Changing a minibinder against an ESAT-6-like protein

The target is an ESAT-6-like protein from Gryllotalpicola, or possibly one domain of it. Its binding site is a long, mostly helical surface where aliphatic and aromatic side chains are interspersed with threonines and glutamines.

Target sequence: MTTFQVDSTAVLDATRSAQATLEQLRGDAAHLTATLTALQGSWSGQAASAFQQVLAGWTATQRTIETQMGQLQQVLTSAAQQYQESELRNYQMFAAGL

The starting binder, 81 residues long: DNDPNVPSLVKVMRAAGPPGQDELIAKLQSKTASIHAKITKLIAKITKLANKMKDGKKKKKLLKTLKKLRKSINKLVAQMQ

Folding the sequences together gives this model.
């Protein structure tokens, strides 16, 4: 086992773990939206109005958060690609005697 | 209940990567911090509303969903430190 393989494997493993955590975060955010939507009928009077303000605030912020999570996913993908390409290049250099 | 053995992507990248990785690390940390701040602020607002609900299964489900969301974002933050 070469030293560059150990370093690249650790980065790739950590990147995939972060990607999995990001997908779990997306699912948990979606579950919160569904939970809040299901609770719309549970409120009356001023509490219903306060709930609608909270739901609207979550919905608006969720659009911003989805954009930012998409950007984070792109950075994670780019990081995985760079370390995967670096591992292949280092292997090719060692195999060629460079 | 968090996983303290979850490896930090940033620490692993710094140990392995060339100088160009500082820009990638900064982007990872900046995006994660922004998401964390927004989610944490809204969790606090929703928790205040949840605490006004009558005790019951609907309140418990909402609080459980908020706890899962907080755990997920905290895990992501830990991976970027």
């Amino acid at each position: 086992m070469t030293t560059f393989q150990v370093d690249s494997t650790a980065v790739l493993d950590a990147t995939r773990s972060a990607q999995a955590t990001l997908e779990q975060l997306r699912g948990d955010a979606a579950h919160l939206t569904a939970t809040l939507t299901a609770l719309q009928g549970s409120w009356s009077g001023q509490a219903a109005s306060a709930f609608q303000q909270v739901l609207a605030g979550w919905t608006a912020t969720q659009r911003t958060i989805e954009t930012q999570m998409g950007q984070l996913q792109q950075v994670l993908t780019s990081a995985a690609q760079q370390y995967q390409e670096s591992e292949l290049r280092n292997y090719q250099m060692f195999a060629a005697g460079l | 209940d968090n996983d303290p053995n979850v490896p930090s992507l940033v620490k692993v990248m710094r140990a392995a990567g060339p100088p160009g990785q500082d820009e990638l690390i900064a982007k990872l940390q900046s995006k994660t911090a922004s998401i964390h701040a927004k989610i944490t602020k809204l969790i606090a607002k929703i928790t205040k509303l949840a605490n006004k609900m009558k005790d019951g299964k609907k309140k418990k489900k909402l609080l459980k969903t908020l706890k899962k969301l907080r755990k997920s974002i905290n895990k992501l933050v830990a991976q970027m430190q």

The binder has three helices. The first lies against the target from Asp7 to Thr15 and reaches its Tyr83. The second follows the target from Tyr83 back to Phe51, and the third runs alongside target residues Ser17 to Ser42. All structures and outcomes here are computed rather than measured, and real binding may differ. Each step changes the best design so far, called the parent.

The first step, K38L, seems to enhance predicted affinity. In the second helix, Lys38 lies against target Thr64, Ile65 and Gln68, and leucine exchanges Gln68 for Thr61. A branched hydrocarbon probably suits this patch of threonine methyls and isoleucine better than a charged side chain does. The gain comes even though binder Gln21 and Ser34 lose hydrogen bonds to target Gln82 and Gln68, respectively. K38L is carried forward.

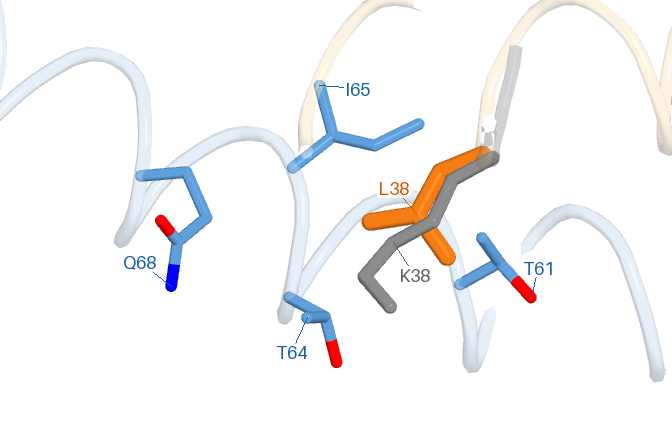
K38L, with the old side chain in gray, the new one in orange, and target Thr61, Thr64, Ile65 and Gln68 in blue. The close-ups each come from a single predicted structure, whose polar contacts are dashed; only those that persist from model to model count as bonds in the text.

Were the binder to take on L9S, the predicted result would be a large loss of binding. Leu9, in the first helix, covers target Ala14 and Thr15. Serine stays against Ala14 and hydrogen-bonds to its backbone but lets go of Thr15. The new bond apparently cannot repay the lost nonpolar surface, and Leu9 stays.

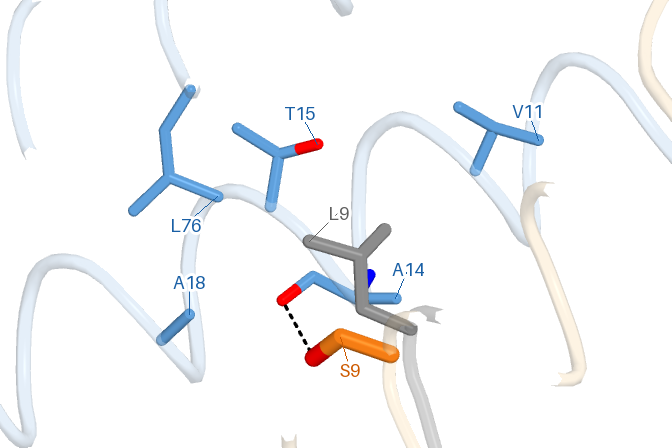
L9S beside target Val11, Ala14, Thr15, Ala18 and Leu76.

The L69F variant is modelled to bind far less strongly than the parent. Leu69, in the third helix, rests on target Asp28 and Ala29. Phenylalanine also reaches target Leu25, Leu32 and Trp58, but the binder shifts, and its Met13, Leu38 and Ile39 part from target Tyr83, Thr64 and Ile65, respectively. The ring may act as a wedge, gaining local contact at the expense of the wider fit. It is not kept.

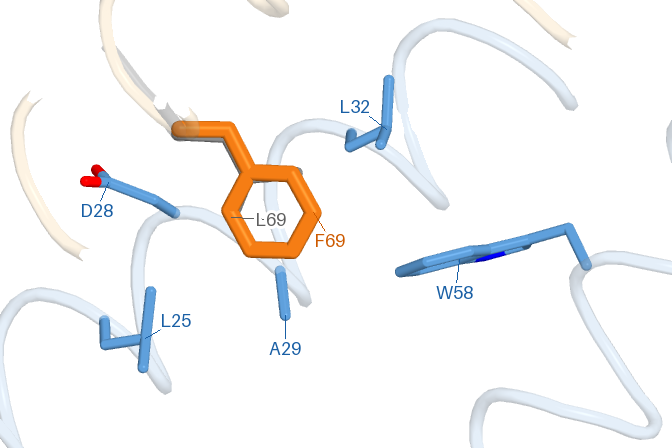
L69F among target Leu25, Asp28, Ala29, Leu32 and Trp58.

As long as L9F is included, the binder is expected to fall far short of the parent. Phenylalanine keeps leucine's contacts with target Ala14 and Thr15 and adds target Leu76, yet packing on target Tyr83, Thr64 and Trp43 is lost elsewhere. Taken with the serine result, this suggests that position 9 needs a nonpolar side chain of about leucine's size, and leucine remains.

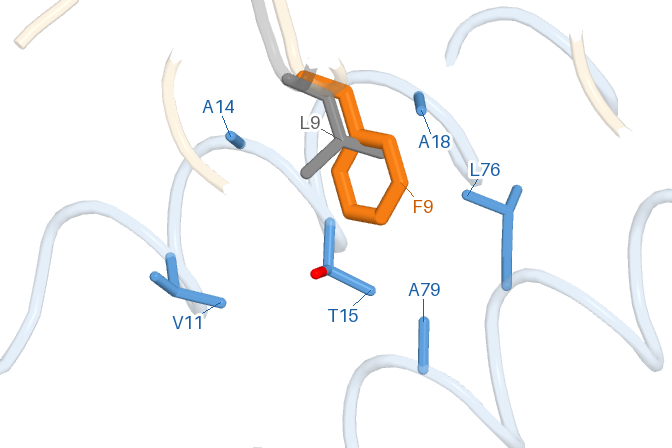
L9F with target Val11, Ala14, Thr15, Ala18, Leu76 and Ala79.

Against the parent, L66Y likely loses on computed binding. Leu66, in the third helix, sits against target Leu32, which tyrosine only grazes. Binder Leu38 and Ile46 also come away from target Thr64 and Leu36. A flat, hydroxyl-tipped ring presumably meshes less well here than leucine, and the change is dropped.

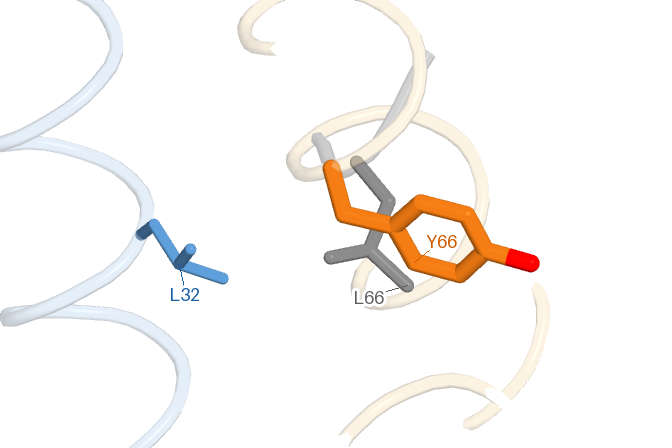
L66Y next to target Leu32.

The binder is next altered by P19H, and its predicted grip stays about as it was. Neither proline nor histidine makes a lasting contact with the target from this loop position, which probably explains the indifference. The parent keeps Pro19.

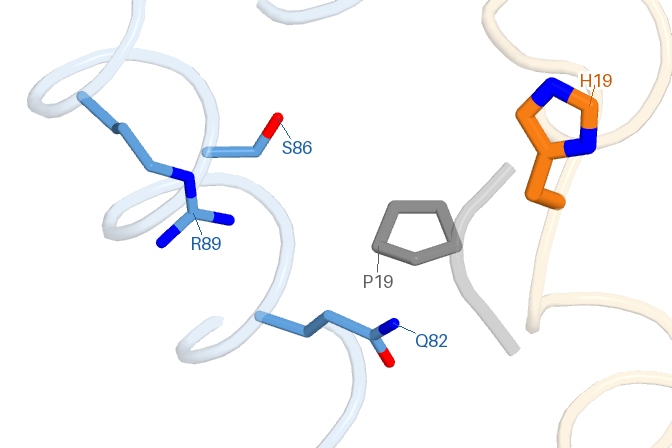
P19H with target Gln82, Ser86 and Arg89.

M80W seems to diminish predicted affinity sharply. Met80, near the end of the third helix, only brushes target Ala18, Leu72 and Leu76. With tryptophan the binder cannot be placed reliably, so there are no new contacts to interpret. The indole may simply have no room, though that is conjecture. Met80 stays.

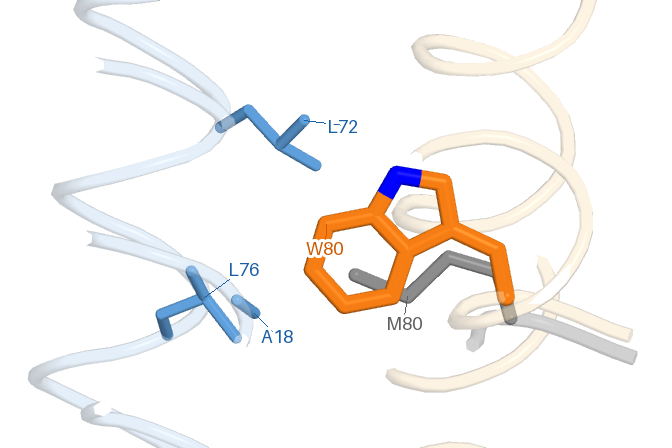
M80W with target Ala18, Leu72 and Leu76.

Were the binder to take on K31I, the result would be an improvement in modelled binding. Lys31, in the second helix, lies along target Gln71 and Leu72 and hydrogen-bonds to the glutamine. Isoleucine gives up that bond, keeps the packing and adds target Gln68. Binder Ser34 regains its hydrogen bond to Gln68, and binder Met13 picks up target Val11, so the benefit may lie in how the whole binder settles. K31I joins K38L in the parent.

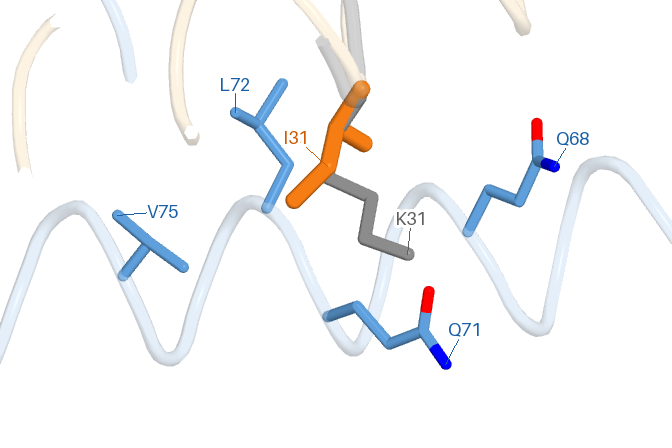
K31I facing target Gln68, Gln71, Leu72 and Val75.

The variant combining K27V, I31Y and T32Q, all in the second helix, is predicted to bind less strongly than the parent. Val27 keeps lysine's contact with target Val75, Tyr31 adds Val75 to isoleucine's partners, and Gln32 loses threonine's faint touch on target Leu72. The binder shifts, losing contacts with target Asp7 and Tyr83 and the hydrogen bond from its Ser34 to target Gln68. Tyrosine's bulk could be responsible, but the changes cannot be separated, and none is kept.

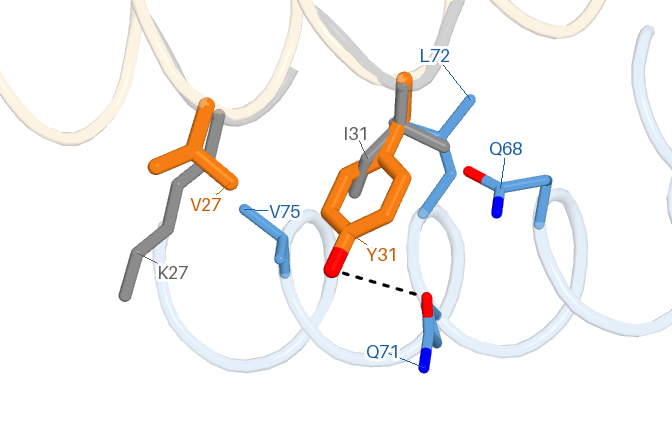
I31Y and K27V with target Gln68, Gln71, Leu72 and Val75.

With K27S included, the binder is expected to track the parent closely. Serine touches target Val75 as lysine does, suggesting that this second-helix position needs neither length nor charge. A hydrogen bond appears between binder Thr65 and target His31 without evident benefit, and the parent keeps Lys27.

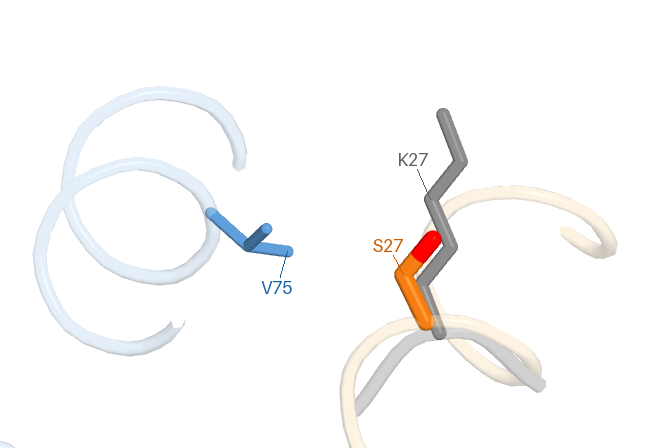
K27S beside target Val75.

Against the parent, K68Y likely ties on predicted binding. From the third helix, both lysine and tyrosine merely skim target Asp28. One might expect the opposite charges to matter, but so glancing an encounter appears to contribute little. The change is not adopted.

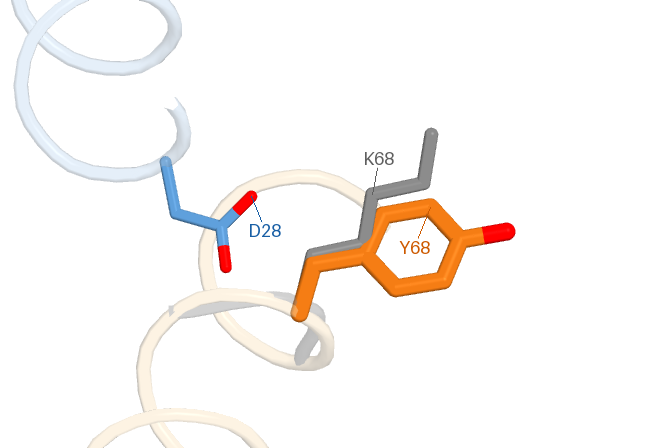
K68Y near target Asp28.

The binder is altered by L24I, L38M and Q79M together, and its modelled grip is essentially unchanged. In the second helix, Ile24 keeps target Ala79 but loses Gln82, while Met38 adds target Thr64 to Thr61 and Ile65. In the third, Met79 replaces glutamine's hydrogen bonds to target Ser17 and Thr21 with packing and still touches Ala18. These changes may each be neutral or may offset one another. The parent stands.

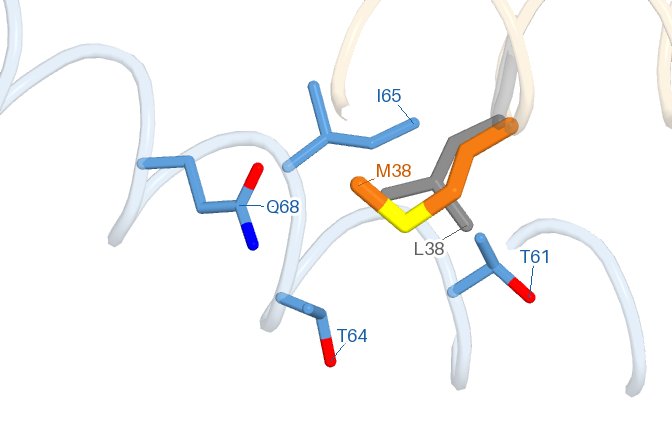
L38M against target Thr61, Thr64, Ile65 and Gln68.

Together, V12A, Q21S and L42Y seem to enhance predicted affinity. In the first helix, Ala12 keeps valine's contacts with target Ala10 and Val11. In the second, Ser21 largely withdraws from target Tyr83, while Tyr42 keeps leucine's partners, target Trp58 and Thr61, and extends over Gly57. Binder Ala16 and Leu49 lose touch with target Asp7 and Trp43. A glycine leaves a hollow on a helix that a ring can cover, so Tyr42 is a plausible contributor, but no variant isolates it. All three changes are carried forward.

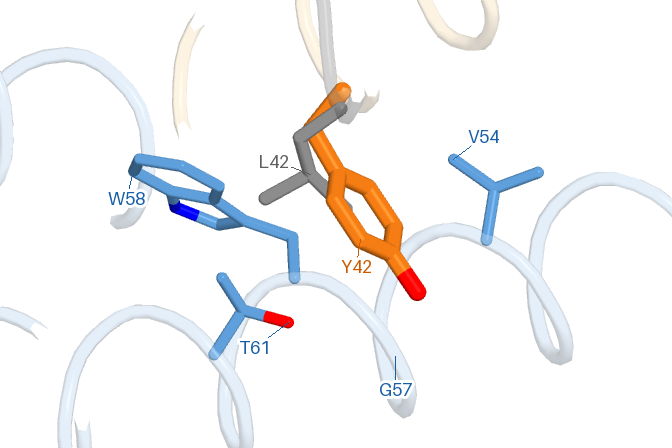
L42Y with target Val54, Gly57, Trp58 and Thr61.

Were this new parent to take on K68Y, the computed result would be no appreciable change in binding. Either side chain again makes only passing contact with target Asp28, and new packing between binder Ser72 and target Gln24 brings no clear advantage. Lys68 stays.

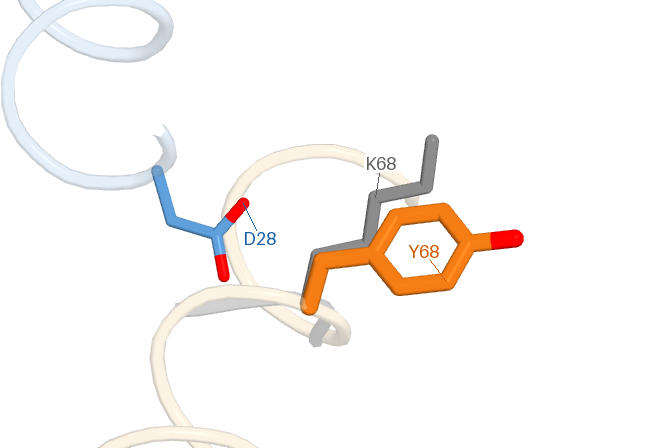
K68Y and target Asp28.

The variant carrying A12V, L28M and L49V is modelled to bind about as strongly as the parent. Val12 meets the same target Ala10 and Val11 as alanine. In the second helix, Met28 keeps target Val75 and trades Leu76 for Leu72, while Val49 adds target Trp43 to Phe51 and Val54. Every position remains nonpolar, which may be why the set is tolerated. It is not carried forward.

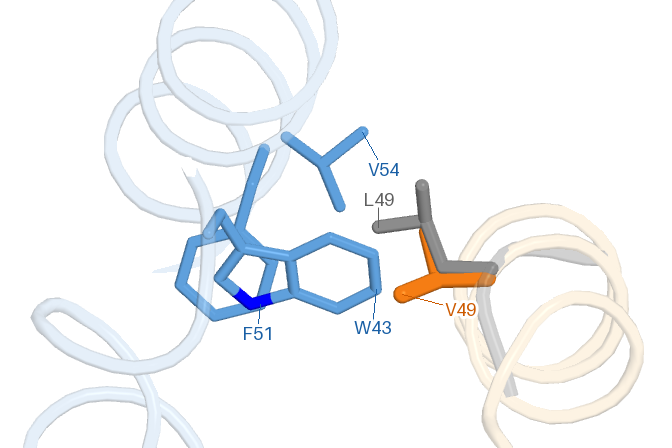
L49V among target Trp43, Phe51 and Val54.

With L24A in place, the binder is predicted to stay level with the parent. Leu24, in the second helix, rests on target Ala79, whereas alanine has only a slight brush with target Val75. Binder Leu28 gains contact with target Leu72, which might compensate, or position 24 may simply bear little load. The parent retains Leu24.

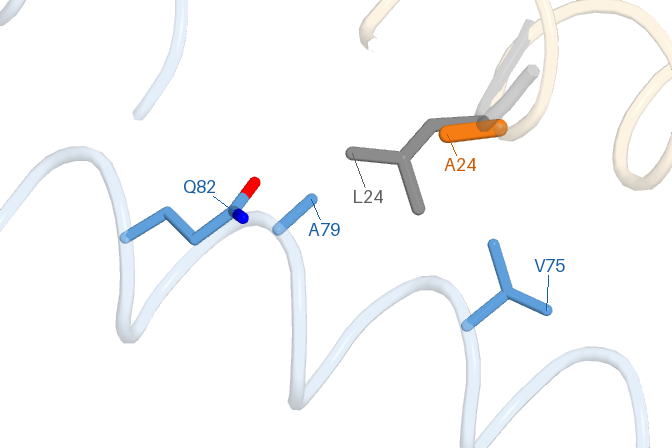
L24A with target Val75, Ala79 and Gln82.

Against the parent, the reversion I31K likely ties on predicted binding. Lysine keeps the packing on target Gln71 and Leu72, gives up that on Gln68, and hydrogen-bonds to both glutamines, while binder Ser34 loses its own bond to Gln68. Isoleucine's earlier advantage thus appears to depend on the rest of the binder, perhaps because lysine now finds an additional polar partner. Ile31 stays.

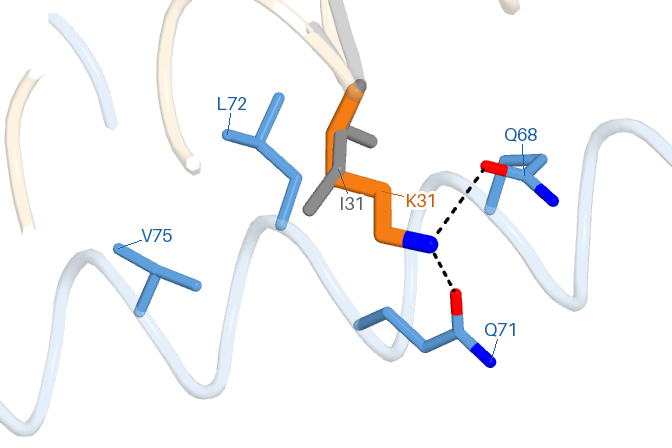
I31K facing target Gln68, Gln71, Leu72 and Val75.

The best design overall carries V12A, Q21S, K31I, K38L and L42Y. Its interface is modelled with confidence, and it is predicted to bind far better than the starting binder.

Final sequence: DNDPNVPSLVKAMRAAGPPGSDELIAKLQSITASIHALITKYIAKITKLANKMKDGKKKKKLLKTLKKLRKSINKLVAQMQ

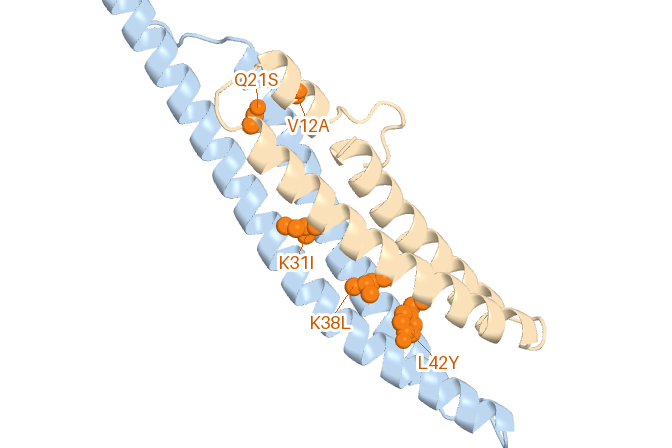
The whole final complex, with the target in pale blue, the binder in pale orange and the side chains that differ from the start as orange spheres.

For this target, the predictions favor a long nonpolar face whose side chains are closely matched in size to the surface. On the binder, that means leucine at 9 against target Ala14 and Thr15, at 66 against target Leu32, and at 69 against target Asp28 and Ala29. Position 38, over target Thr61 and Ile65, prefers leucine to lysine, with methionine tolerated in combination. Tyrosine at 42, over target Gly57 and Trp58, is favored in the company of binder Ala12 and Ser21. Isoleucine suits position 31, although lysine does as well in the final setting. Binder Met13, Ile35, Ile39, Ile46, Met53, Leu62 and Ile73 extend the modelled nonpolar face, but their preferences are untested.

Binder positions 19, 24, 27 and 68 accept the single changes tried with little predicted effect. What the predictions disfavor is serine at 9 and the aromatic replacements tried at 9, 66, 69 and 80. A larger side chain or a new hydrogen bond seems worth having only where the rest of the interface can stay seated and the nonpolar packing is preserved.